The starting design was a 94-residue minibinder that lay with its first and third helices against a mostly helical patch of a bacterial IPExxxVDY family protein.

Target: MSKFSLELEEDFDFYMLGICSHVKDYRLCWELNQNLEIKLTKNSDLEIVSQGETKLYSFNCDEDDNKANDYYLISNKSPQGYLVPEEKKCDYFLVIKGPLSEDEEKAILATINESKNVLTSYPIEASELKSKNNLIF

Starting binder: EEEEEEEEDDELAEAYAERIFAVADELMDGDNDVDEIIEDLLSIVEESDDEQAYSEEAIDLAIFILSYILQNLGLDEEEEEALLAILLRLARLR

Predicted starting complex, target first:
Amino acid sequence: MSKFSLELEEDFDFYMLGICSHVKDYRLCWELNQNLEIKLTKNSDLEIVSQGETKLYSFNCDEDDNKANDYYLISNKSPQGYLVPEEKKCDYFLVIKGPLSEDEEKAILATINESKNVLTSYPIEASELKSKNNLIF
Amino acid sequence: EEEEEEEEDDELAEAYAERIFAVADELMDGDNDVDEIIEDLLSIVEESDDEQAYSEEAIDLAIFILSYILQNLGLDEEEEEALLAILLRLARLR
């Protein structure tokens, strides 16, 4: 029980932000790259397969082996539905894997909230989401 | 004076960045004419270089947008080769 529970918790050991923004992903990615000094680039869409149906979500990544953190910008909306329906207000999620201090989390959140193309953003606890299994990548 | 020159360079760089974004928006919202998009991006970069208002940001944004097009659109071999040639040229300007 405890070992199995710990493995499930490790699947969601990342910092997650919901982002409300009306712009296309490349505009948001470019702004976040500049403001956070990261290098999100377009990758193959995130694929969710459920009941024989495939859903695709925009997926931009910054994975650099020389840095402690990986960054992922993922769309919440597609023609096939929401990645996380319980968070319909969010247009995108920013997922940050790797160690972050509380001060770094606050600084990132503040920077994103001050960005020109961001209406609002807020932290989300992924482990508490009903759709959390869509966020294992 | 340095502060004033720096602000003018920033405004010019932002204007070039918005022109590049507008080209990308046109592609994604309208006709999928990759050849026209490539020519437009080249023109913007060459104009920036000619005015000595060269901006690493404008070059980097053009590279970012071309890379996005390569990943997001189904291109034929000739279109891919043209885009890759332009990416190489832009990388040399950085």

The binder's Phe21, Ala24, Met28, Leu61, Phe64, Ile65 and Tyr68 gathered around the target's Tyr26 and Trp30. The binder's Glu18 and Asp25 formed salt bridges with target Arg27, and its Asp29 with target Lys24, while the third helix ran on past target Lys42. All structures and outcomes described here were predicted by computation, and none was measured.

## Round 1: E18K/F64R

Binder Glu18 had paired with target Arg27, and Phe64 had rested against target Tyr26, Cys29 and Trp30. For E18K/F64R, predicted binding worsened sharply. No reliable pose emerged. Placing lysine opposite arginine and putting a charge among aromatic rings could each have been costly.

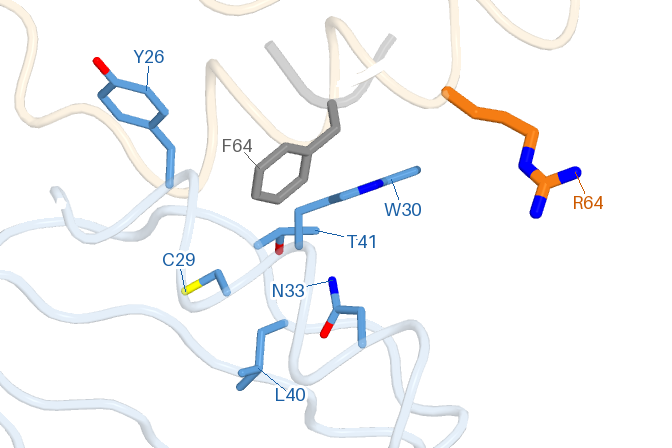
F64R overlaid on the parent pose near Tyr26, Cys29 and Trp30, with the old side chain gray, the new one orange and target residues blue. Each close-up shows one of several predicted models, with close polar atoms joined by dashes; the description keeps to bonds found in a majority of the models.

## Round 2: Y68Q

Binder Tyr68 had hydrogen-bonded to target Asp25 and lain against that residue, Tyr26 and Lys42. When evaluated, Y68Q hurt predicted binding badly. Glutamine kept only the Lys42 contact, probably lacking the reach and flat surface to do more.

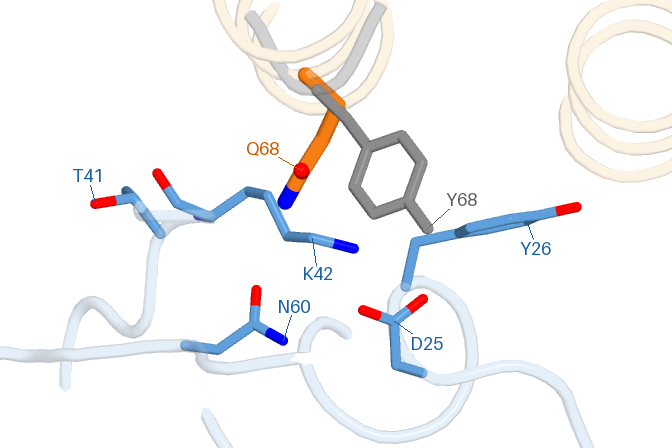
Y68Q beside target Asp25, Tyr26 and Lys42.

## Round 3: F21Y/F64M

Binder Phe21 had touched target Tyr26, Arg27 and Trp30, with Phe64 sharing both aromatic partners. Following F21Y/F64M, the target was predicted to be bound far worse than by the parent sequence. The binder could not be placed with confidence, and either the added hydroxyl or the lost ring might have been responsible.

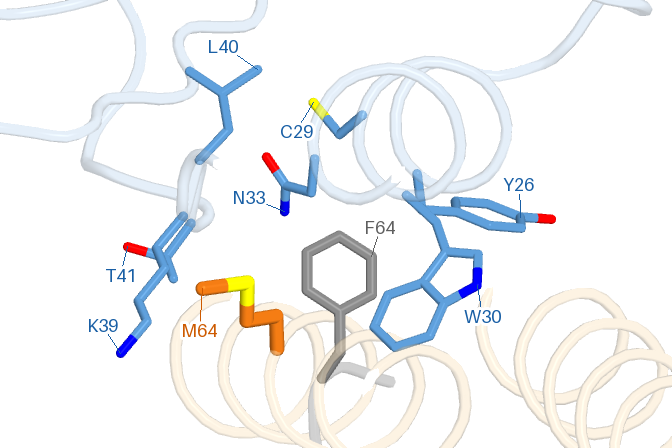
F64M overlaid on the parent pose near target Tyr26, Cys29 and Trp30.

## Round 4: F21N

This substitution addressed binder Phe21 alone, in its seat against target Tyr26, Arg27 and Trp30. F21N was strongly unfavorable for predicted binding. The model found no convincing arrangement, presumably because a small polar amide could not replace a broad hydrophobic face.

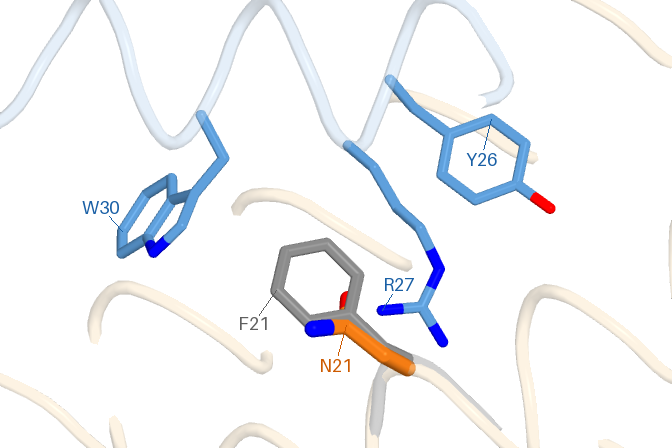
F21N overlaid on the parent pose near target Tyr26, Arg27 and Trp30.

## Round 5: A17E

Binder Ala17 had made no lasting contact with the target. With A17E, predicted binding improved, and this became the parent sequence. The glutamate had no steady partner either, so the contacts left the gain unexplained.

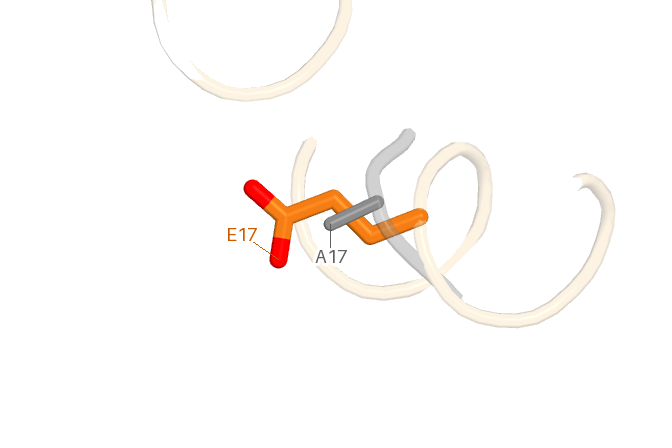
A17E, with no target residue close enough to draw.

## Round 6: D60M/F64W

Binder Asp60 had grazed target Trp30, while Phe64 met Tyr26, Cys29 and Trp30. D60M/F64W hurt modelled binding severely. Both new residues kept the old partners, and binder Glu14 gained a salt bridge to target Lys116. The indole may have been too bulky, but the contacts showed no clear cause.

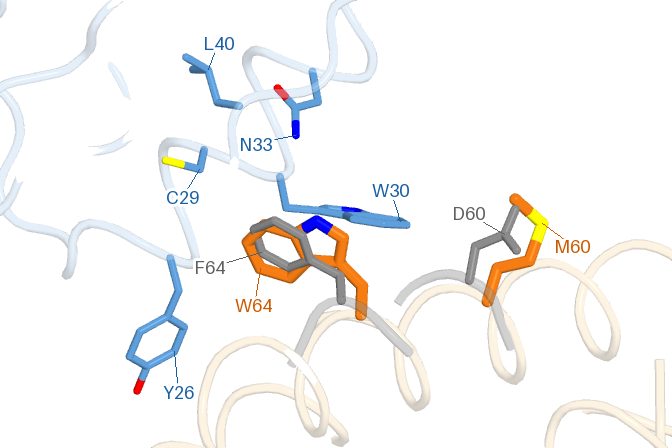
F64W and D60M near target Tyr26, Cys29 and Trp30.

## Round 7: I65W

Binder Ile65 had leaned on target Tyr26. After I65W, the target was expected to be bound much more weakly than by the parent sequence. No dependable pose remained, suggesting that tryptophan did not fit the space isoleucine had filled.

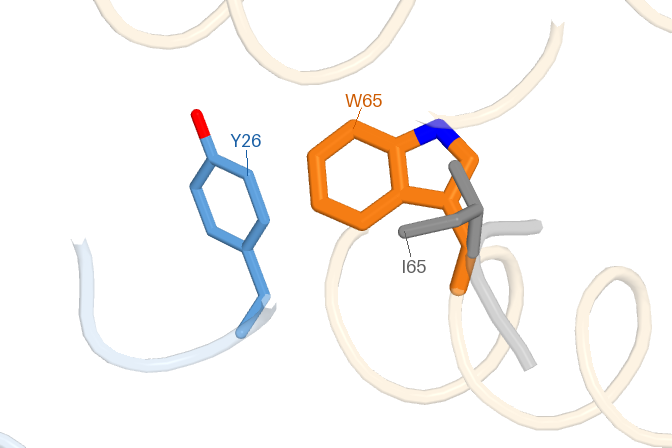
I65W beside target Tyr26.

## Round 8: E57Q/Q71V

Binder Glu57 had brushed target Trp30, and Gln71 had lain against target Lys42. E57Q/Q71V was favorable for predicted binding, and both substitutions were carried forward. Gln57 still only brushed Trp30, whereas Val71 touched Asn43 as well as Lys42. Valine may have suited the lysine's aliphatic stem, though removing the charge at 57 could also have helped.

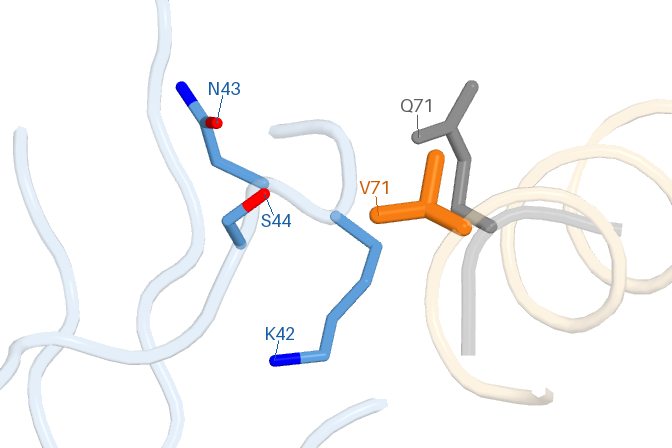
Q71V beside target Lys42, Asn43 and Ser44.

## Round 9: A24Q

The methyl group of binder Ala24 had sat against target Tyr26. For A24Q, computed binding fell steeply. The complex had no trustworthy pose, perhaps because the longer, polar side chain crowded the tyrosine.

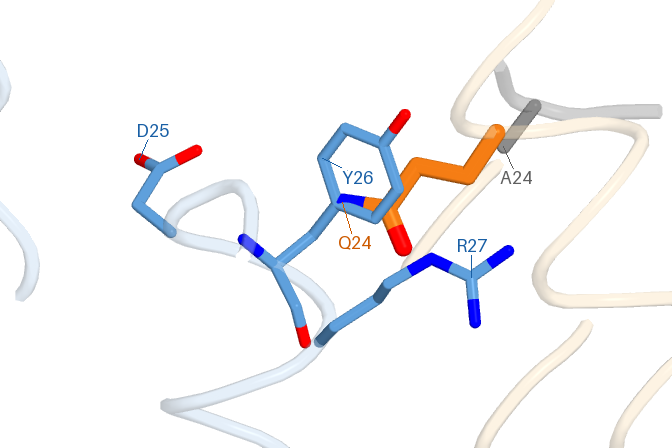
A24Q overlaid on the parent pose near target Asp25, Tyr26 and Arg27.

## Round 10: I69S

Binder Ile69 had no steady partner on the target. I69S helped predicted binding and joined the parent sequence. Serine found no partner either. Elsewhere, binder Ala24 eased away from target Tyr26, binder Asp25 lost a backbone hydrogen bond to that tyrosine, and binder Asp29 lost its bridge to target Lys24. These losses did not explain the gain, though the helices may have settled differently.

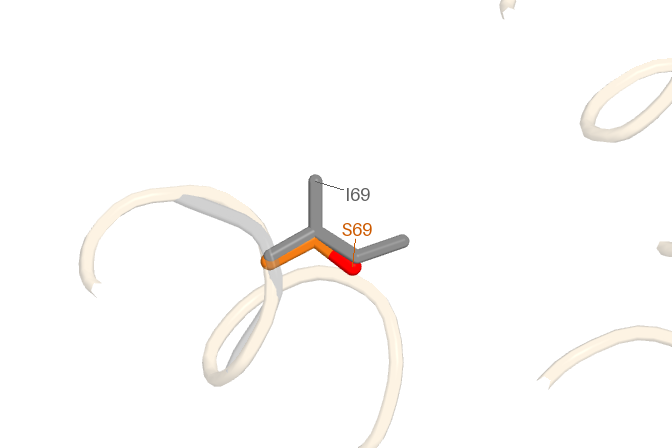
I69S, with no target residue within drawing range.

## Round 11: A24Q

Binder Ala24 now only skimmed target Tyr26. Following A24Q in this background, the target was predicted to be bound far worse than by the parent sequence. Glutamine did lie against Tyr26, but taken with round 9, the result suggested that this position was better left small.

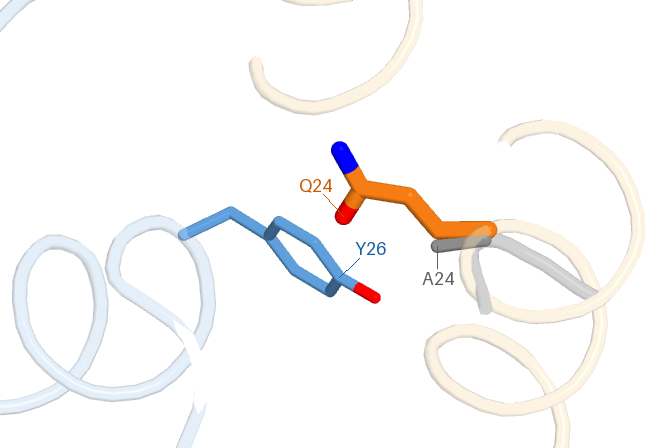
A24Q beside target Tyr26.

## Round 12: I65M

Binder Ile65 was by now only lightly touching target Tyr26. I65M was unfavorable for predicted binding. Methionine met the ring more fully, and the bridge from binder Asp29 to target Lys24 returned. Since added contact had not helped, isoleucine's compact, branched shape may have been what mattered.

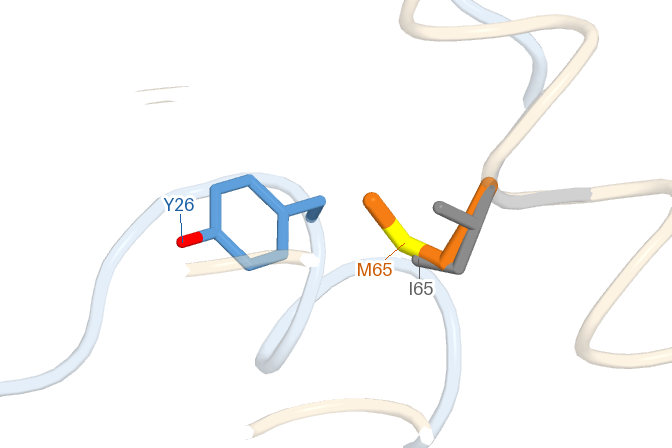
I65M beside target Tyr26.

## Round 13: Y68W

Binder Tyr68 still spanned target Asp25, Tyr26 and Lys42. With Y68W, predicted binding worsened greatly. Tryptophan kept those neighbors and reached target Cys29 and Asn60 too, but the hydrogen bond to Asp25 disappeared. Glutamine had also lost that bond, pointing to the tyrosine hydroxyl as important.

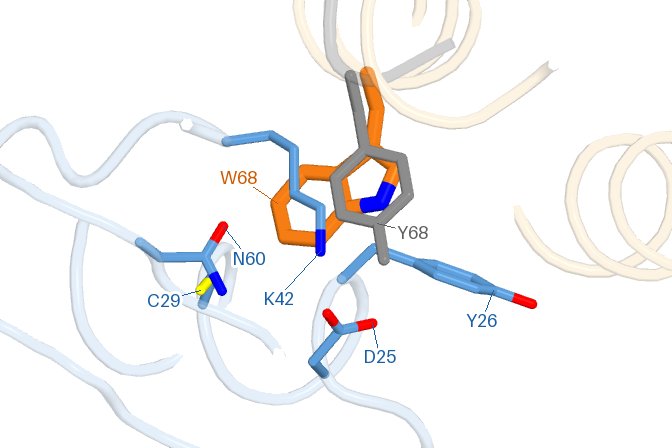
Y68W among target Asp25, Tyr26, Cys29, Lys42 and Asn60.

## Round 14: E17K/F64Y

In the current parent sequence, Glu17 hydrogen-bonded to target Trp30, and Phe64 retained target Tyr26, Cys29 and Trp30. E17K/F64Y hurt modelled binding. Lys17, unable to accept a hydrogen bond, merely grazed Trp30. Tyr64 bonded to the backbone of Tyr26 but lost Cys29, while binder Asn72 picked up target Lys42. Either substitution could have caused the decline.

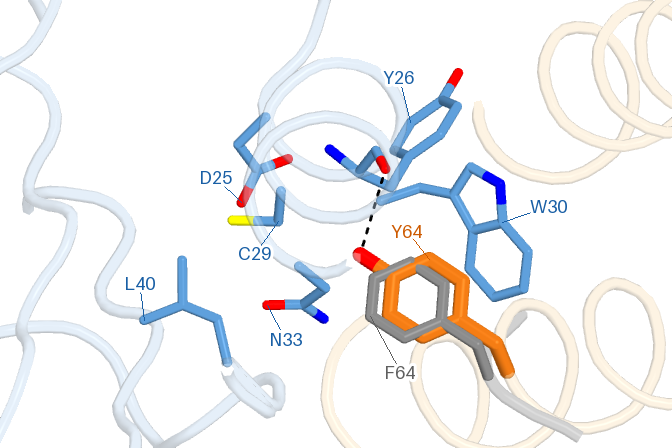
F64Y near target Tyr26, Cys29 and Trp30.

## Round 15: L61P/Y68I

Binder Leu61 had rested on target Trp30, and Tyr68 had bonded to target Asp25. After L61P/Y68I, the target was expected to be held far less well than by the parent sequence. Pro61 still touched Trp30, and Ile68 kept Tyr26 and Lys42 but lost Asp25. Binder Glu17 settled against Trp30, and the Asp29 bridge to target Lys24 reappeared. The missing hydrogen bond and a proline straining the helix were both plausible causes.

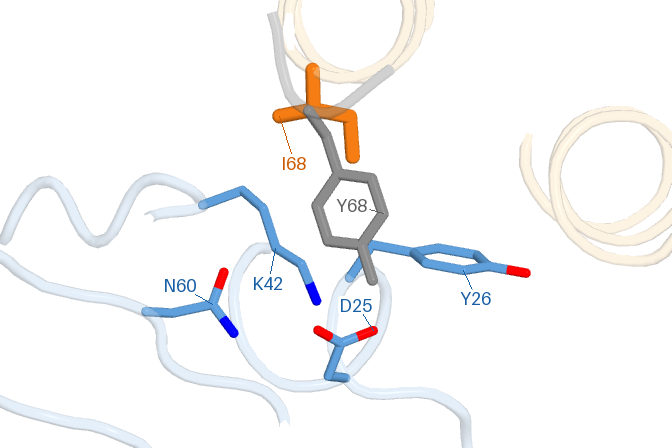
Y68I near target Asp25, Tyr26 and Lys42.

## Round 16: L61W

Here binder Leu61, which lay against target Trp30, was changed alone. L61W was highly unfavorable for predicted binding. The pose became uncertain, possibly because there was no room for a second indole beside Trp30.

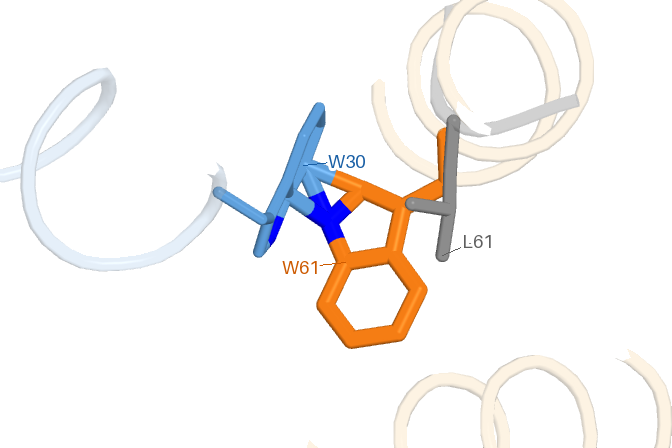
L61W beside target Trp30.

## Round 17: E17L/D25S

Binder Glu17 had bonded to target Trp30, and binder Asp25 to target Tyr26 and Arg27. For E17L/D25S, predicted binding worsened. Leu17 had no steady contact, and Ser25 scarcely reached Tyr26. Losing the carboxylates' hydrogen bonds and salt bridge probably explained this, though their shares could not be separated.

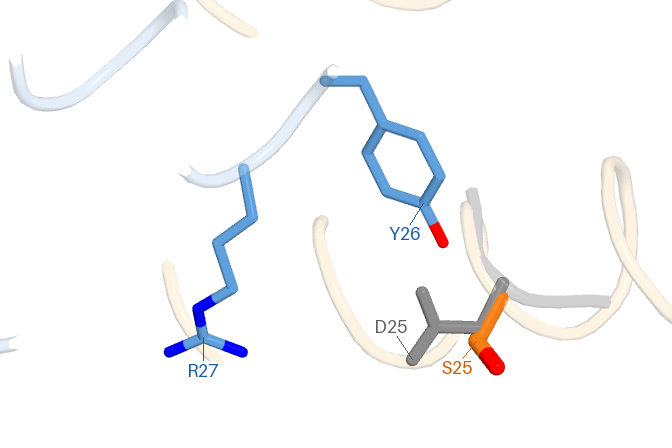
D25S near target Tyr26 and Arg27.

## Round 18: I65S

Binder Ile65 had only a glancing contact with target Tyr26. I65S hurt predicted binding badly. Serine made no steady contact at all. With tryptophan and methionine also faring poorly, isoleucine may have served as a well-fitted support for the neighboring interface residues.

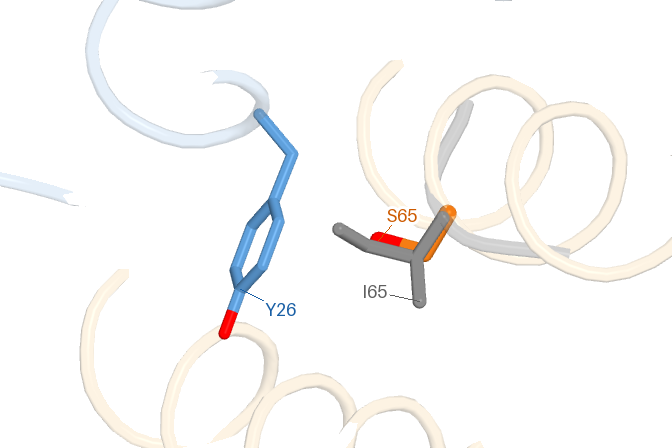
I65S near target Tyr26.

The best design was the one from round 10, carrying A17E/E57Q/I69S/Q71V. It was predicted to bind far better than the start, with a confidently modelled interface.

Final binder: EEEEEEEEDDELAEAYEERIFAVADELMDGDNDVDEIIEDLLSIVEESDDEQAYSEQAIDLAIFILSYSLVNLGLDEEEEEALLAILLRLARLR

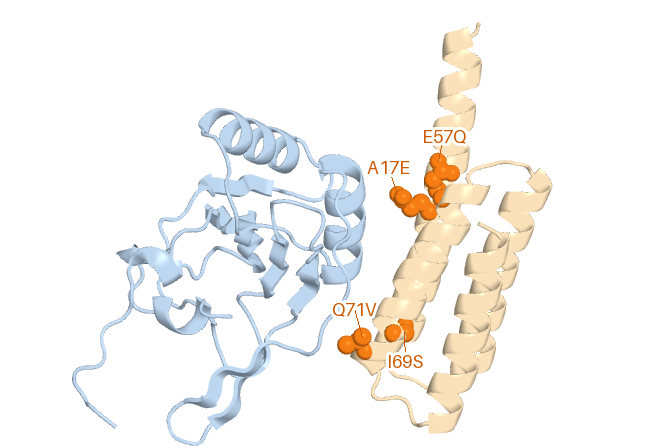
The final complex, with the target pale blue, the binder pale orange and side chains that differ from the start as orange spheres.

The predictions favored a closely fitted hydrophobic surface around the target's Tyr26 and Trp30, built from the binder's Phe21, Leu61 and Phe64, with Met28 alongside, isoleucine at 65 and a small alanine at 24. Phe64 was only ever replaced together with another residue, so its case was less direct. At binder position 68 they favored tyrosine, whose hydroxyl reached target Asp25 while its ring lay by Tyr26 and Lys42.

Around that core, the favored design placed acids at binder positions 18 and 25 to meet target Arg27, glutamate at 17 near Trp30, and valine at 71 against Lys42 and Asn43. Of these, only Glu17 was supported by a single substitution. Serine at 69 was also preferred, although it made no steady contact.

The predictions argued against extra bulk at binder positions 24, 61 and 65, small polar residues at 21 and 65, and loss of the tyrosine at 68. More contact did not in itself improve predicted binding, and every variant that introduced a tryptophan fared far worse.